Student: The target is a type II toxin-antitoxin system HigB family toxin from Enterobacterales: MAMRLLGRDKLEELKRYEPSSKNWIDAWSTELSLSNWKSKEEVKKHFPKVENIGDQIFLFKVDCCASYVETIIDFNRLLVFVTSVKGNDSGY

The starting antibody Fv, numbered sequentially along each chain, is: VH: QVQLVQSGAEVKKPGASVKVSCKASGYTGEYLHMHWVRQAPGQGLEWMGRIVEDFGATKYAPRLQDRVTMTRDTSTSTVYMELSSLRSEDTAVYYCARGDPHDPVMRYWGQGTTVTVSS VL: DVVMTQSPLSLPVTLGQPASISCKSSQSLLHGKTKLKLNWFQQRPGQSPRRLIYEASNRSSGVPDRFSGSGSGTDFTLKISRVEAEDVGVYYCMQDYTTNMTFGQGTRLEIK

Here is the predicted structure of the unmutated complex.
């Protein structure tokens, strides 16, 4: 069983207004589809720069730019849900 | 059309907790953010945090994160905000606000709930 | 946190005249090439806030076209081309660029 990615419309929107993000988004999405994370420790092992900013909430940095993909990760249902795309959080 | 109806006014003593409810109707999407914003008398708006209703996933404002808890009951389409260790400066009107899937930022607002903290 | 600073804090205006409210952010709110993550809200006396503008310049549904927003990076402006009596209230800018949303301190618009 692999992670299921939901909320892809927000990624497609990011590609439109930040076209340099396309390669990262496509690679990241593919890595998710091959992953079976059972804990936040496994997420951090796979993506060492990921930030856990709230209950179940993870920020993935887009390599090309000052963008973060905000997600909810549900380890029981193997879901990654993209909730928004954010910029740098100086108050984090 | 989305309507947000909040619970009634509360009077509390310092050190107590308050739990305010926000019930949504006319819901037209999934994975929606419900925000809480407060306004002290004569003051501006302060974002307190948000919850994604379908998951219960939360992010709180750093200034409040030790005292605020947001929860939900998906069966009644109701979100709750609880603020503990109340102080007189927590006297405010508390608003819930949400978007919809295509317009996620605070498009709809509840009527507000007055919380008064006095000794 | 991103600090949002509004000016003026109080704005008396003659009916039918233009009004302009400034909002400055402590960091750029430009996301990607084109998205300005800045919103404007109106709060009439005794009412809940109402969103007027999102993404710096887009009017929300039902907002009269006398309201317009503009800006770039850190400097944003809300304009009312002809102030009407129902425009009395407090106006707030708010950024949703970061996960911790923050509001400006508000600008009170009143008819003189």
């Amino acid at each position: 069983m692999a992670m299921r990615l939901l909320g892809r419309d927000k990624l497609e929107e990011l590609k439109r207004y930040e076209p340099s993000s396309k390669n990262w988004i496509d690679a990241w999405s593919t890595e998710l589809s091959l992953s079976n994370w059972k804990s936040k420790e496994e997420v951090k092992k796979h993506f060492p720069k990921v930030e856990n900013i709230g209950d179940q909430i993870f920020l993935f940095k887009v390599d090309c730019c000052a963008s973060y993909v905000e997600t909810i990760i549900d380890f029981n249902r193997l879901l990654v849900f993209v909730t928004s795309v954010k910029g740098n959080d100086s108050g984090y | 059309q989305v309507q947000l109806v909040q619970s009634g006014a509360e009077v509390k003593k310092p050190g107590a907790s308050v739990k305010v409810s926000c019930k949504a109707s006319g819901y037209t999407g999934e994975y929606l953010h419900m925000h809480w914003v407060r306004q002290a008398p004569g003051q501006g708006l302060e974002w307190m945090g948000r919850i994604v209703e379908d998951f219960g996933a939360t992010k709180y404002a750093p200034r409040l994160q030790d005292r605020v808890t947001m929860t939900r009951d998906t069966s009644t389409s109701t979100v709750y905000m609880e603020l503990s260790s109340l102080r007189s400066e927590d006297t405010a009107v508390y608003y819930c606000a949400r978007g919809d899937p295509h317009d996620p930022v605070m498009r709809y607002w509840g009527q507000g709930t007055t919380v008064t903290v006095s000794s | 946190d991103v600090v949002m600073t509004q000016s003026p804090l109080s704005l008396p205006v003659t009916l039918g005249q233009p009004a302009s409210i400034s909002c400055k952010s402590s960091q750029s709110l430009l996301h990607g090439k084109t998205k300005l993550k800045l919103n404007w809200f109106q709060q009439r006396p005794g009412q809940s806030p109402r969103r007027l503008i999102y993404e710096a310049s887009n009017r929300s549904s039902g907002v009269p076209d006398r309201f317009s927003g503009s800006g770039s990076g850190t400097d944003f402006t809300l304009k009312i081309s002809r102030v009407e009596a129902e425009d009395v209230g407090v106006y707030y800018c708010m950024q949703d660029y970061t996960t911790n949303m923050t509001f400006g301190q508000g600008t009170r618009l009143e008819i003189k």

Tutor: All structures and binding changes here are computed predictions, not measurements.

Student: Is predicted binding enhanced by heavy F55→L + light Y97→N?

Tutor: No, diminished. Heavy F55 lies against target I72, D74, L79 and F81, and the smaller leucine loses L79 and F81. Light N97 keeps tyrosine's backbone hydrogen bond with target G87 and adds another. Reduced hydrophobic coverage may be the cost, though the mutations are not separated. The start remains our reference.

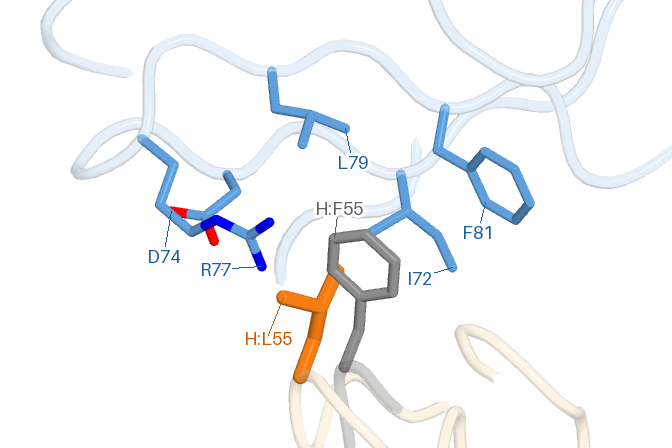
Heavy F55→L, with the old side chain gray, the new one orange, and target I72, D74, R77, L79 and F81 blue. The close-ups each come from a single predicted structure, whose polar contacts are dashed; the description keeps to bonds found in a majority of the models.

Student: What is the expected affinity change for heavy P101→Y?

Tutor: A large increase. Proline at this CDR-H3 position has no stable contact. Tyrosine settles against target G7, D9, K10 and F81 and hydrogen-bonds to D9 and the G7 backbone, while its own backbone bonds to K10. A ring with a polar tip seems well suited to this mixed surface. This candidate becomes the reference.

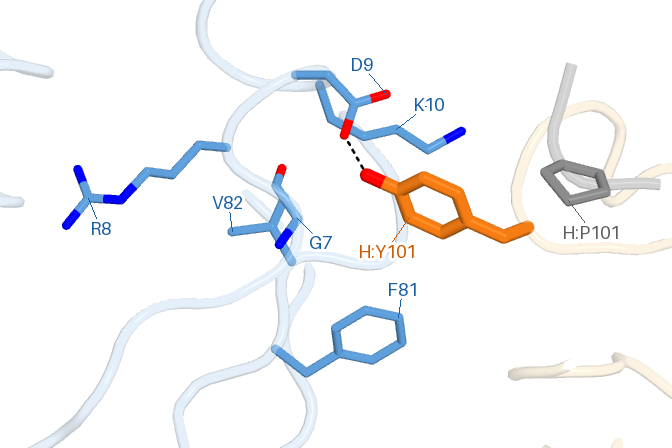
Heavy P101→Y beside target G7, D9, K10 and F81.

Student: Is heavy R50→S predicted to bind less or more avidly than the reference?

Tutor: Less avidly. Arginine forms a salt bridge with target E70, which the short serine cannot reach. Heavy K59 pairs with E70 instead but leaves target I53, and heavy T58 loses its backbone bond with target D55. The substitute bridge apparently does not repay those losses.

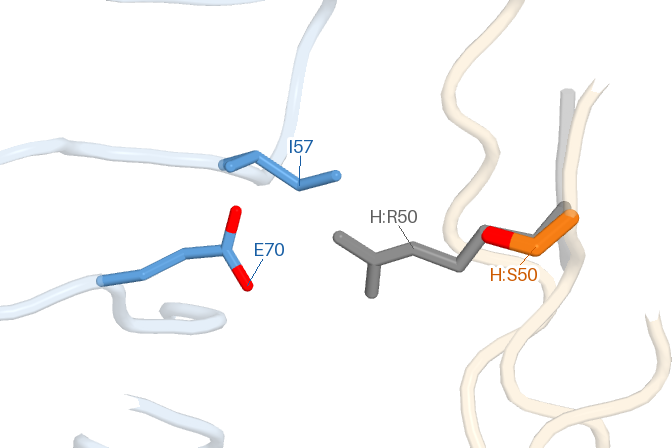
Heavy R50→S near target I57 and E70.

Student: Does light H31→Y enhance modelled binding?

Tutor: No, it diminishes it. This CDR-L1 histidine sits among target Y17, S67, V85 and K86 and hydrogen-bonds to S67. Tyrosine retains only V85 and picks up L14, suggesting that the larger ring fits the site poorly.

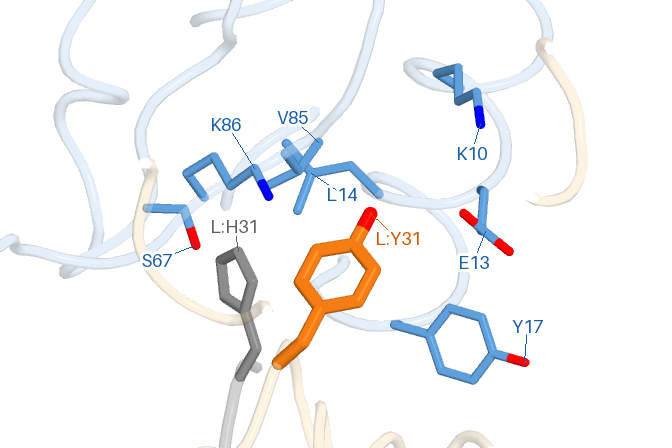
Light H31→Y among target L14, Y17, S67, V85 and K86.

Student: What affinity change is expected from heavy Y101→W?

Tutor: A decrease. Tryptophan covers the same target residues plus T83, but loses the hydrogen bond to the G7 backbone. Heavy F55 and A57 also lose their contacts with target Q56. Tyrosine's size and hydrogen-bonding geometry probably matter more than extra surface.

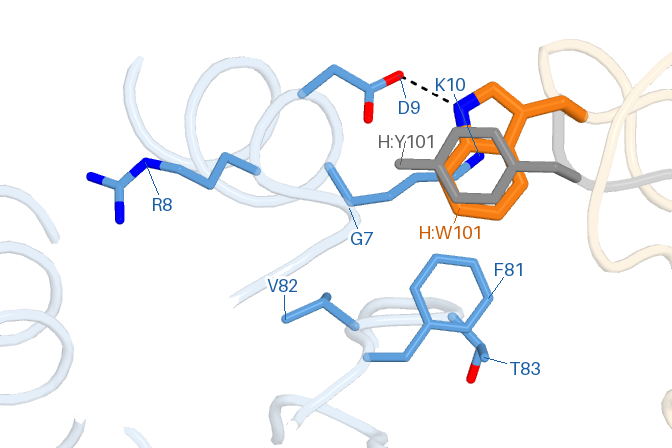
Heavy Y101→W with target G7, D9, K10, F81 and T83.

Student: Would heavy T58→S + light K35→N bind less or more avidly?

Tutor: Less avidly, in the prediction. Heavy T58 has a backbone bond with target D55, whereas serine only grazes that region. Light N35 stays against target Y17 but, being neutral, loses lysine's salt bridge with E13. Either loss could contribute.

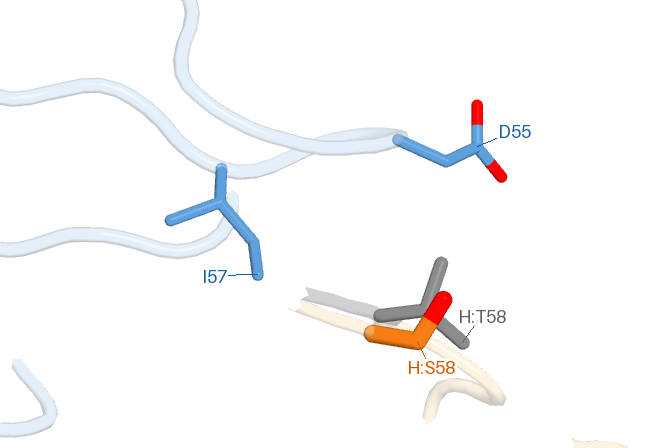
Heavy T58→S next to target D55 and I57.

Student: Is computed binding enhanced by light H31→L + light K37→M?

Tutor: Yes, enhanced. Leucine gives up histidine's contact and hydrogen bond with target S67 but stays against Y17, V85 and K86. Light K37 has no lasting contact, and methionine just brushes target V85. Nonpolar side chains may suit the area around that valine, even though light K35 loses its bridge to target E13. Neither mutation can be credited alone, and both join heavy Y101 in the reference.

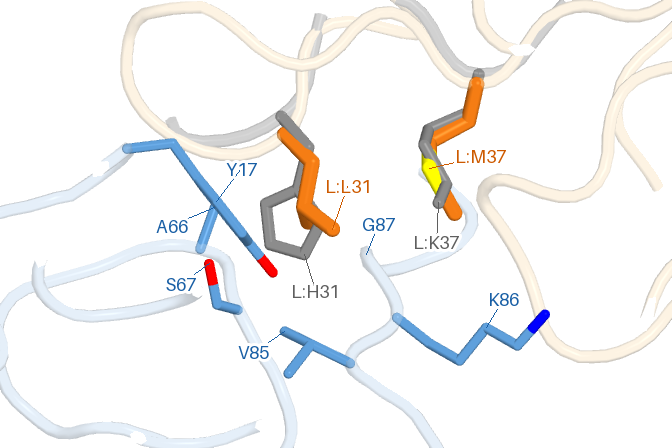
Light H31→L + light K37→M around target Y17, S67, V85 and K86.

Student: What is the expected affinity change for heavy F55→D + light Q27→A?

Tutor: A large decrease. In the reference, heavy F55 covers target I72 and F81, while light Q27 hydrogen-bonds to target N88 and S90. The candidate cannot be placed reliably, so its contacts are unknown. Plausibly, aspartate is unwelcome on a hydrophobic patch near target D74, and alanine offers no side-chain hydrogen bonds.

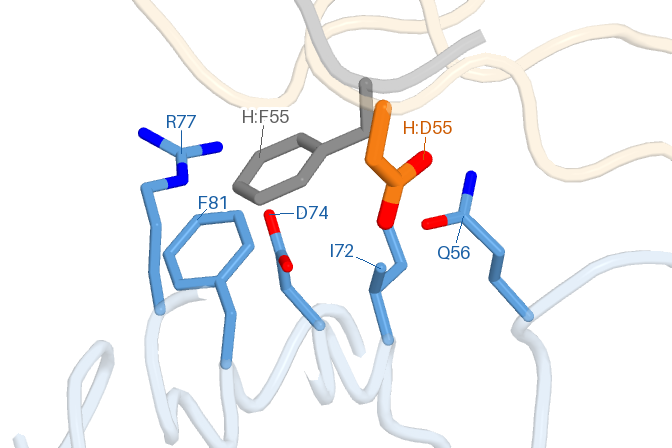
Heavy F55→D, overlaid on the reference's pose, with target Q56, I72, D74, R77 and F81.

Student: Is heavy G56→R + light Y97→L modelled as binding less or more avidly?

Tutor: Less avidly. Arginine, like glycine, only skims target D55 and Q56, though neighbouring heavy A57 comes away from Q56. Leucine preserves tyrosine's backbone bond and packing with target G87. These small differences do not reveal which mutation is responsible.

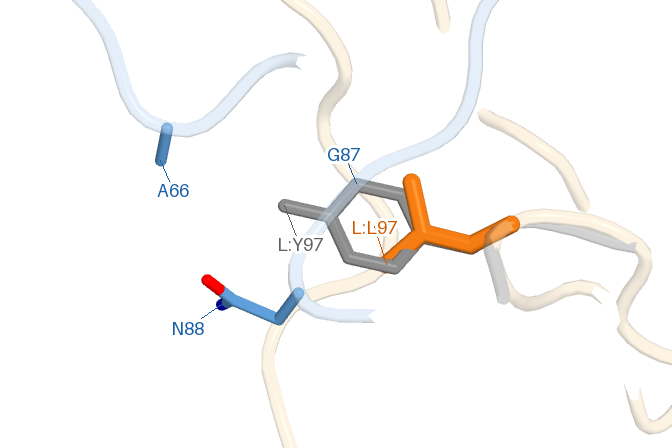
Light Y97→L beside target A66, G87 and N88.

Student: Does heavy G56→A enhance predicted binding?

Tutor: No, it is essentially unaltered. Both residues make only glancing contact with target D55 and Q56, so an added methyl seems tolerated. The reference keeps glycine.

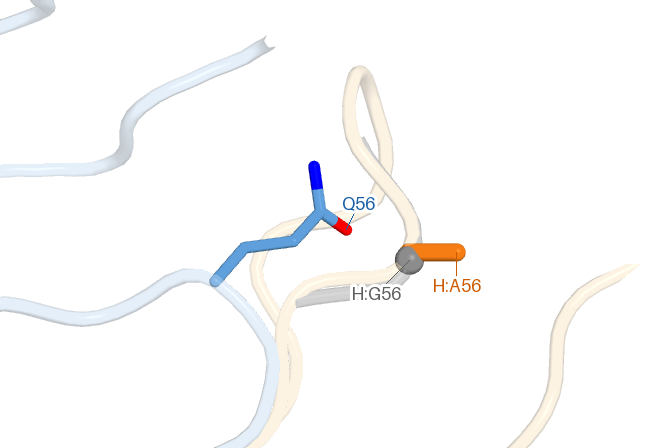
Heavy G56→A near target Q56.

Student: What affinity change should I expect from light K35→N alone?

Tutor: A predicted decrease. Both residues rest on target Y17, and this reference already lacks the bridge to E13, so the contacts do not explain it. Lysine may offer a longer-range attraction to that glutamate.

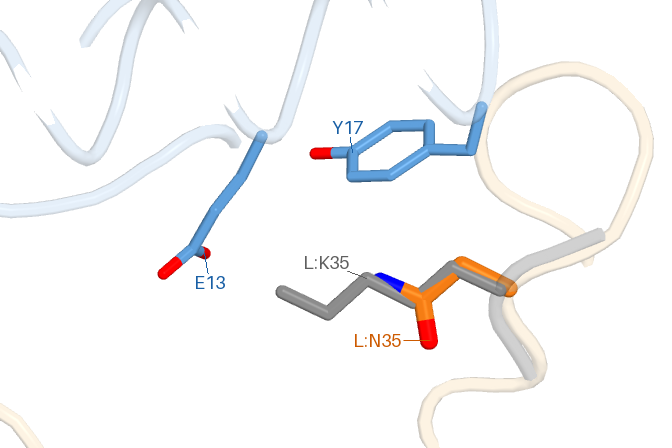
Light K35→N with target E13 and Y17.

Student: Does heavy R107→Q bind less or more avidly than the reference?

Tutor: Equally avidly, as modelled. Neither residue engages the target consistently, which may be why removing this CDR-H3 charge matters little. Arginine stays.

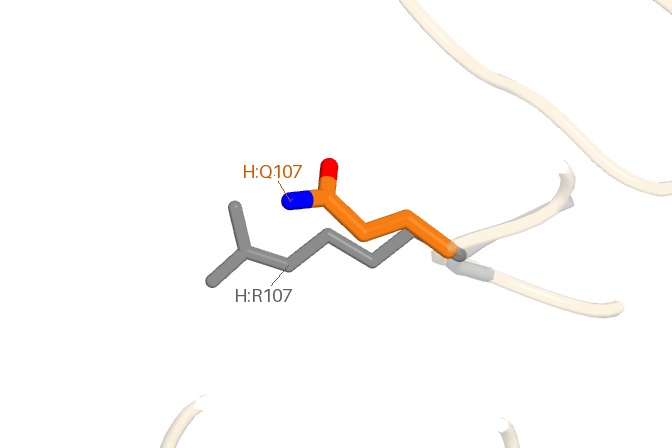
Heavy R107→Q, with no target residue close enough to draw.

Student: Is predicted binding enhanced by light Q27→Y?

Tutor: No, essentially unaltered. Tyrosine keeps the bond to the target N88 backbone and the contact with D89, trading glutamine's bonds to S90 for packing against N88. The exchange appears even, and glutamine stays.

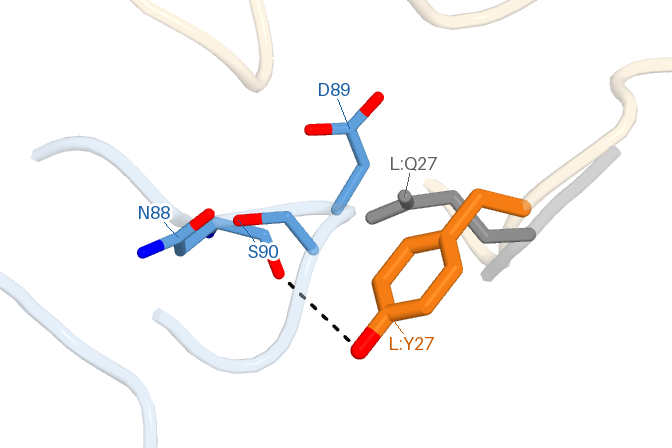
Light Q27→Y alongside target N88, D89 and S90.

Student: What is the expected affinity change for light Y97→W?

Tutor: A decrease. Tryptophan retains the backbone bond and packing with target G87 and also reaches N88, but light Q27 loses its bonds to the backbones of target N88 and S90. The bulkier ring may disturb how that target loop is held.

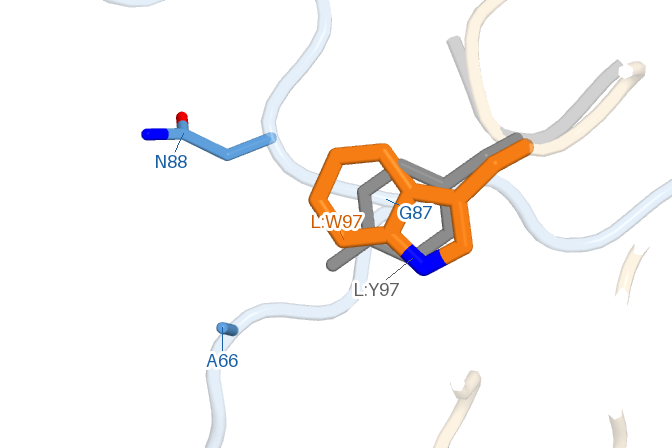
Light Y97→W near target A66, G87 and N88.

Student: Is light L31→M predicted to bind less or more avidly?

Tutor: Equally avidly. Methionine touches target Y17, V85 and K86 as leucine does, and adds S67. The site seems to accept either nonaromatic, hydrophobic side chain. Leucine is retained.

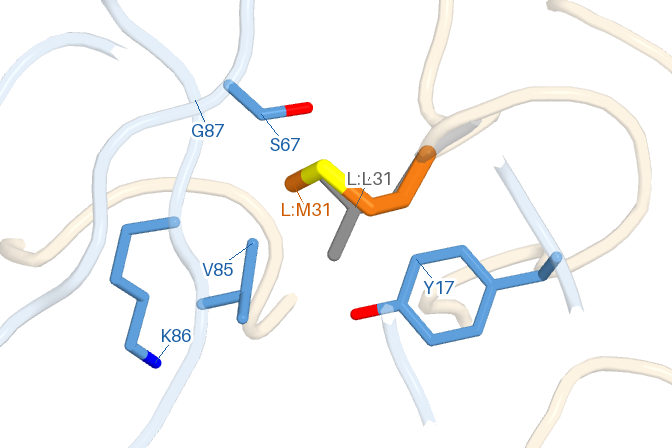
Light L31→M among target Y17, S67, V85 and K86.

Student: Does light D96→K enhance computed binding?

Tutor: No, it greatly diminishes it. The backbone bond to target K86 survives, but a positive side chain replaces a negative one near that lysine. Farther away, heavy A57 loses target Q56 and I57, and heavy T58 loses its bond with D55. Light K35 regains its bridge to target E13, though acidic light E55 also approaches that glutamate. Repulsion from K86 may shift the whole antibody.

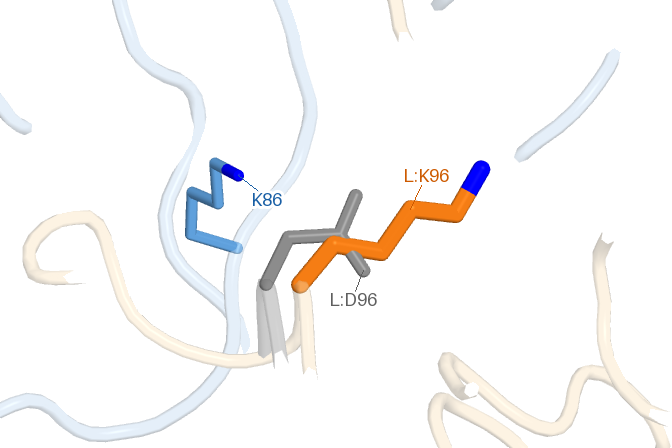
Light D96→K beside target K86.

Student: Which candidate is best overall?

Tutor: The one carrying heavy P101→Y + light H31→L + light K37→M. It is predicted to bind far better than the start, with a confidently modelled interface: VH: QVQLVQSGAEVKKPGASVKVSCKASGYTGEYLHMHWVRQAPGQGLEWMGRIVEDFGATKYAPRLQDRVTMTRDTSTSTVYMELSSLRSEDTAVYYCARGDYHDPVMRYWGQGTTVTVSS VL: DVVMTQSPLSLPVTLGQPASISCKSSQSLLLGKTKLMLNWFQQRPGQSPRRLIYEASNRSSGVPDRFSGSGSGTDFTLKISRVEAEDVGVYYCMQDYTTNMTFGQGTRLEIK

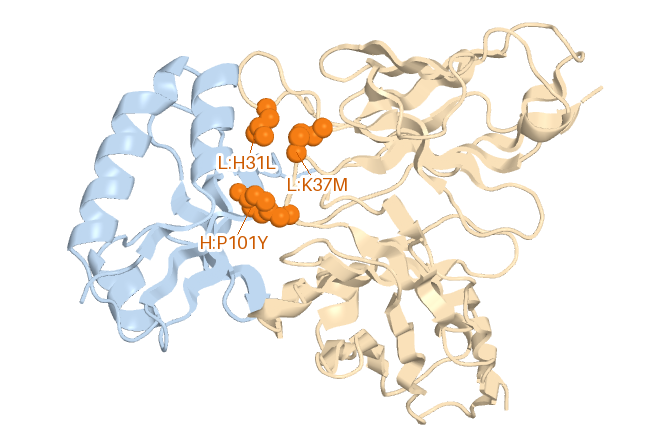
The whole final complex, target pale blue and binder pale orange, with side chains that differ from the start as orange spheres.

Student: What does this target want from a binder?

Tutor: On the heavy chain, the predictions most clearly favor tyrosine at 101, where it both packs and hydrogen-bonds around target G7, D9 and K10. They also favor arginine at 50, opposite target E70, and probably phenylalanine at 55, over target I72 and F81, although that position changes only in paired mutations.

On the light chain, they favor leucine or methionine at 31 against target Y17 and V85, in the company of methionine at 37. They also prefer lysine at 35, aspartate at 96 near target K86, and tyrosine at 97 along target G87. There is some freedom elsewhere, since heavy A56, heavy Q107 and light Y27 each change little.

They argue against tryptophan at heavy 101 or light 97 and tyrosine at light 31, where reaching a new target residue comes with lost hydrogen bonds. Above all, they disfavor lysine at light 96, and aspartate at heavy 55 combined with alanine at light 27.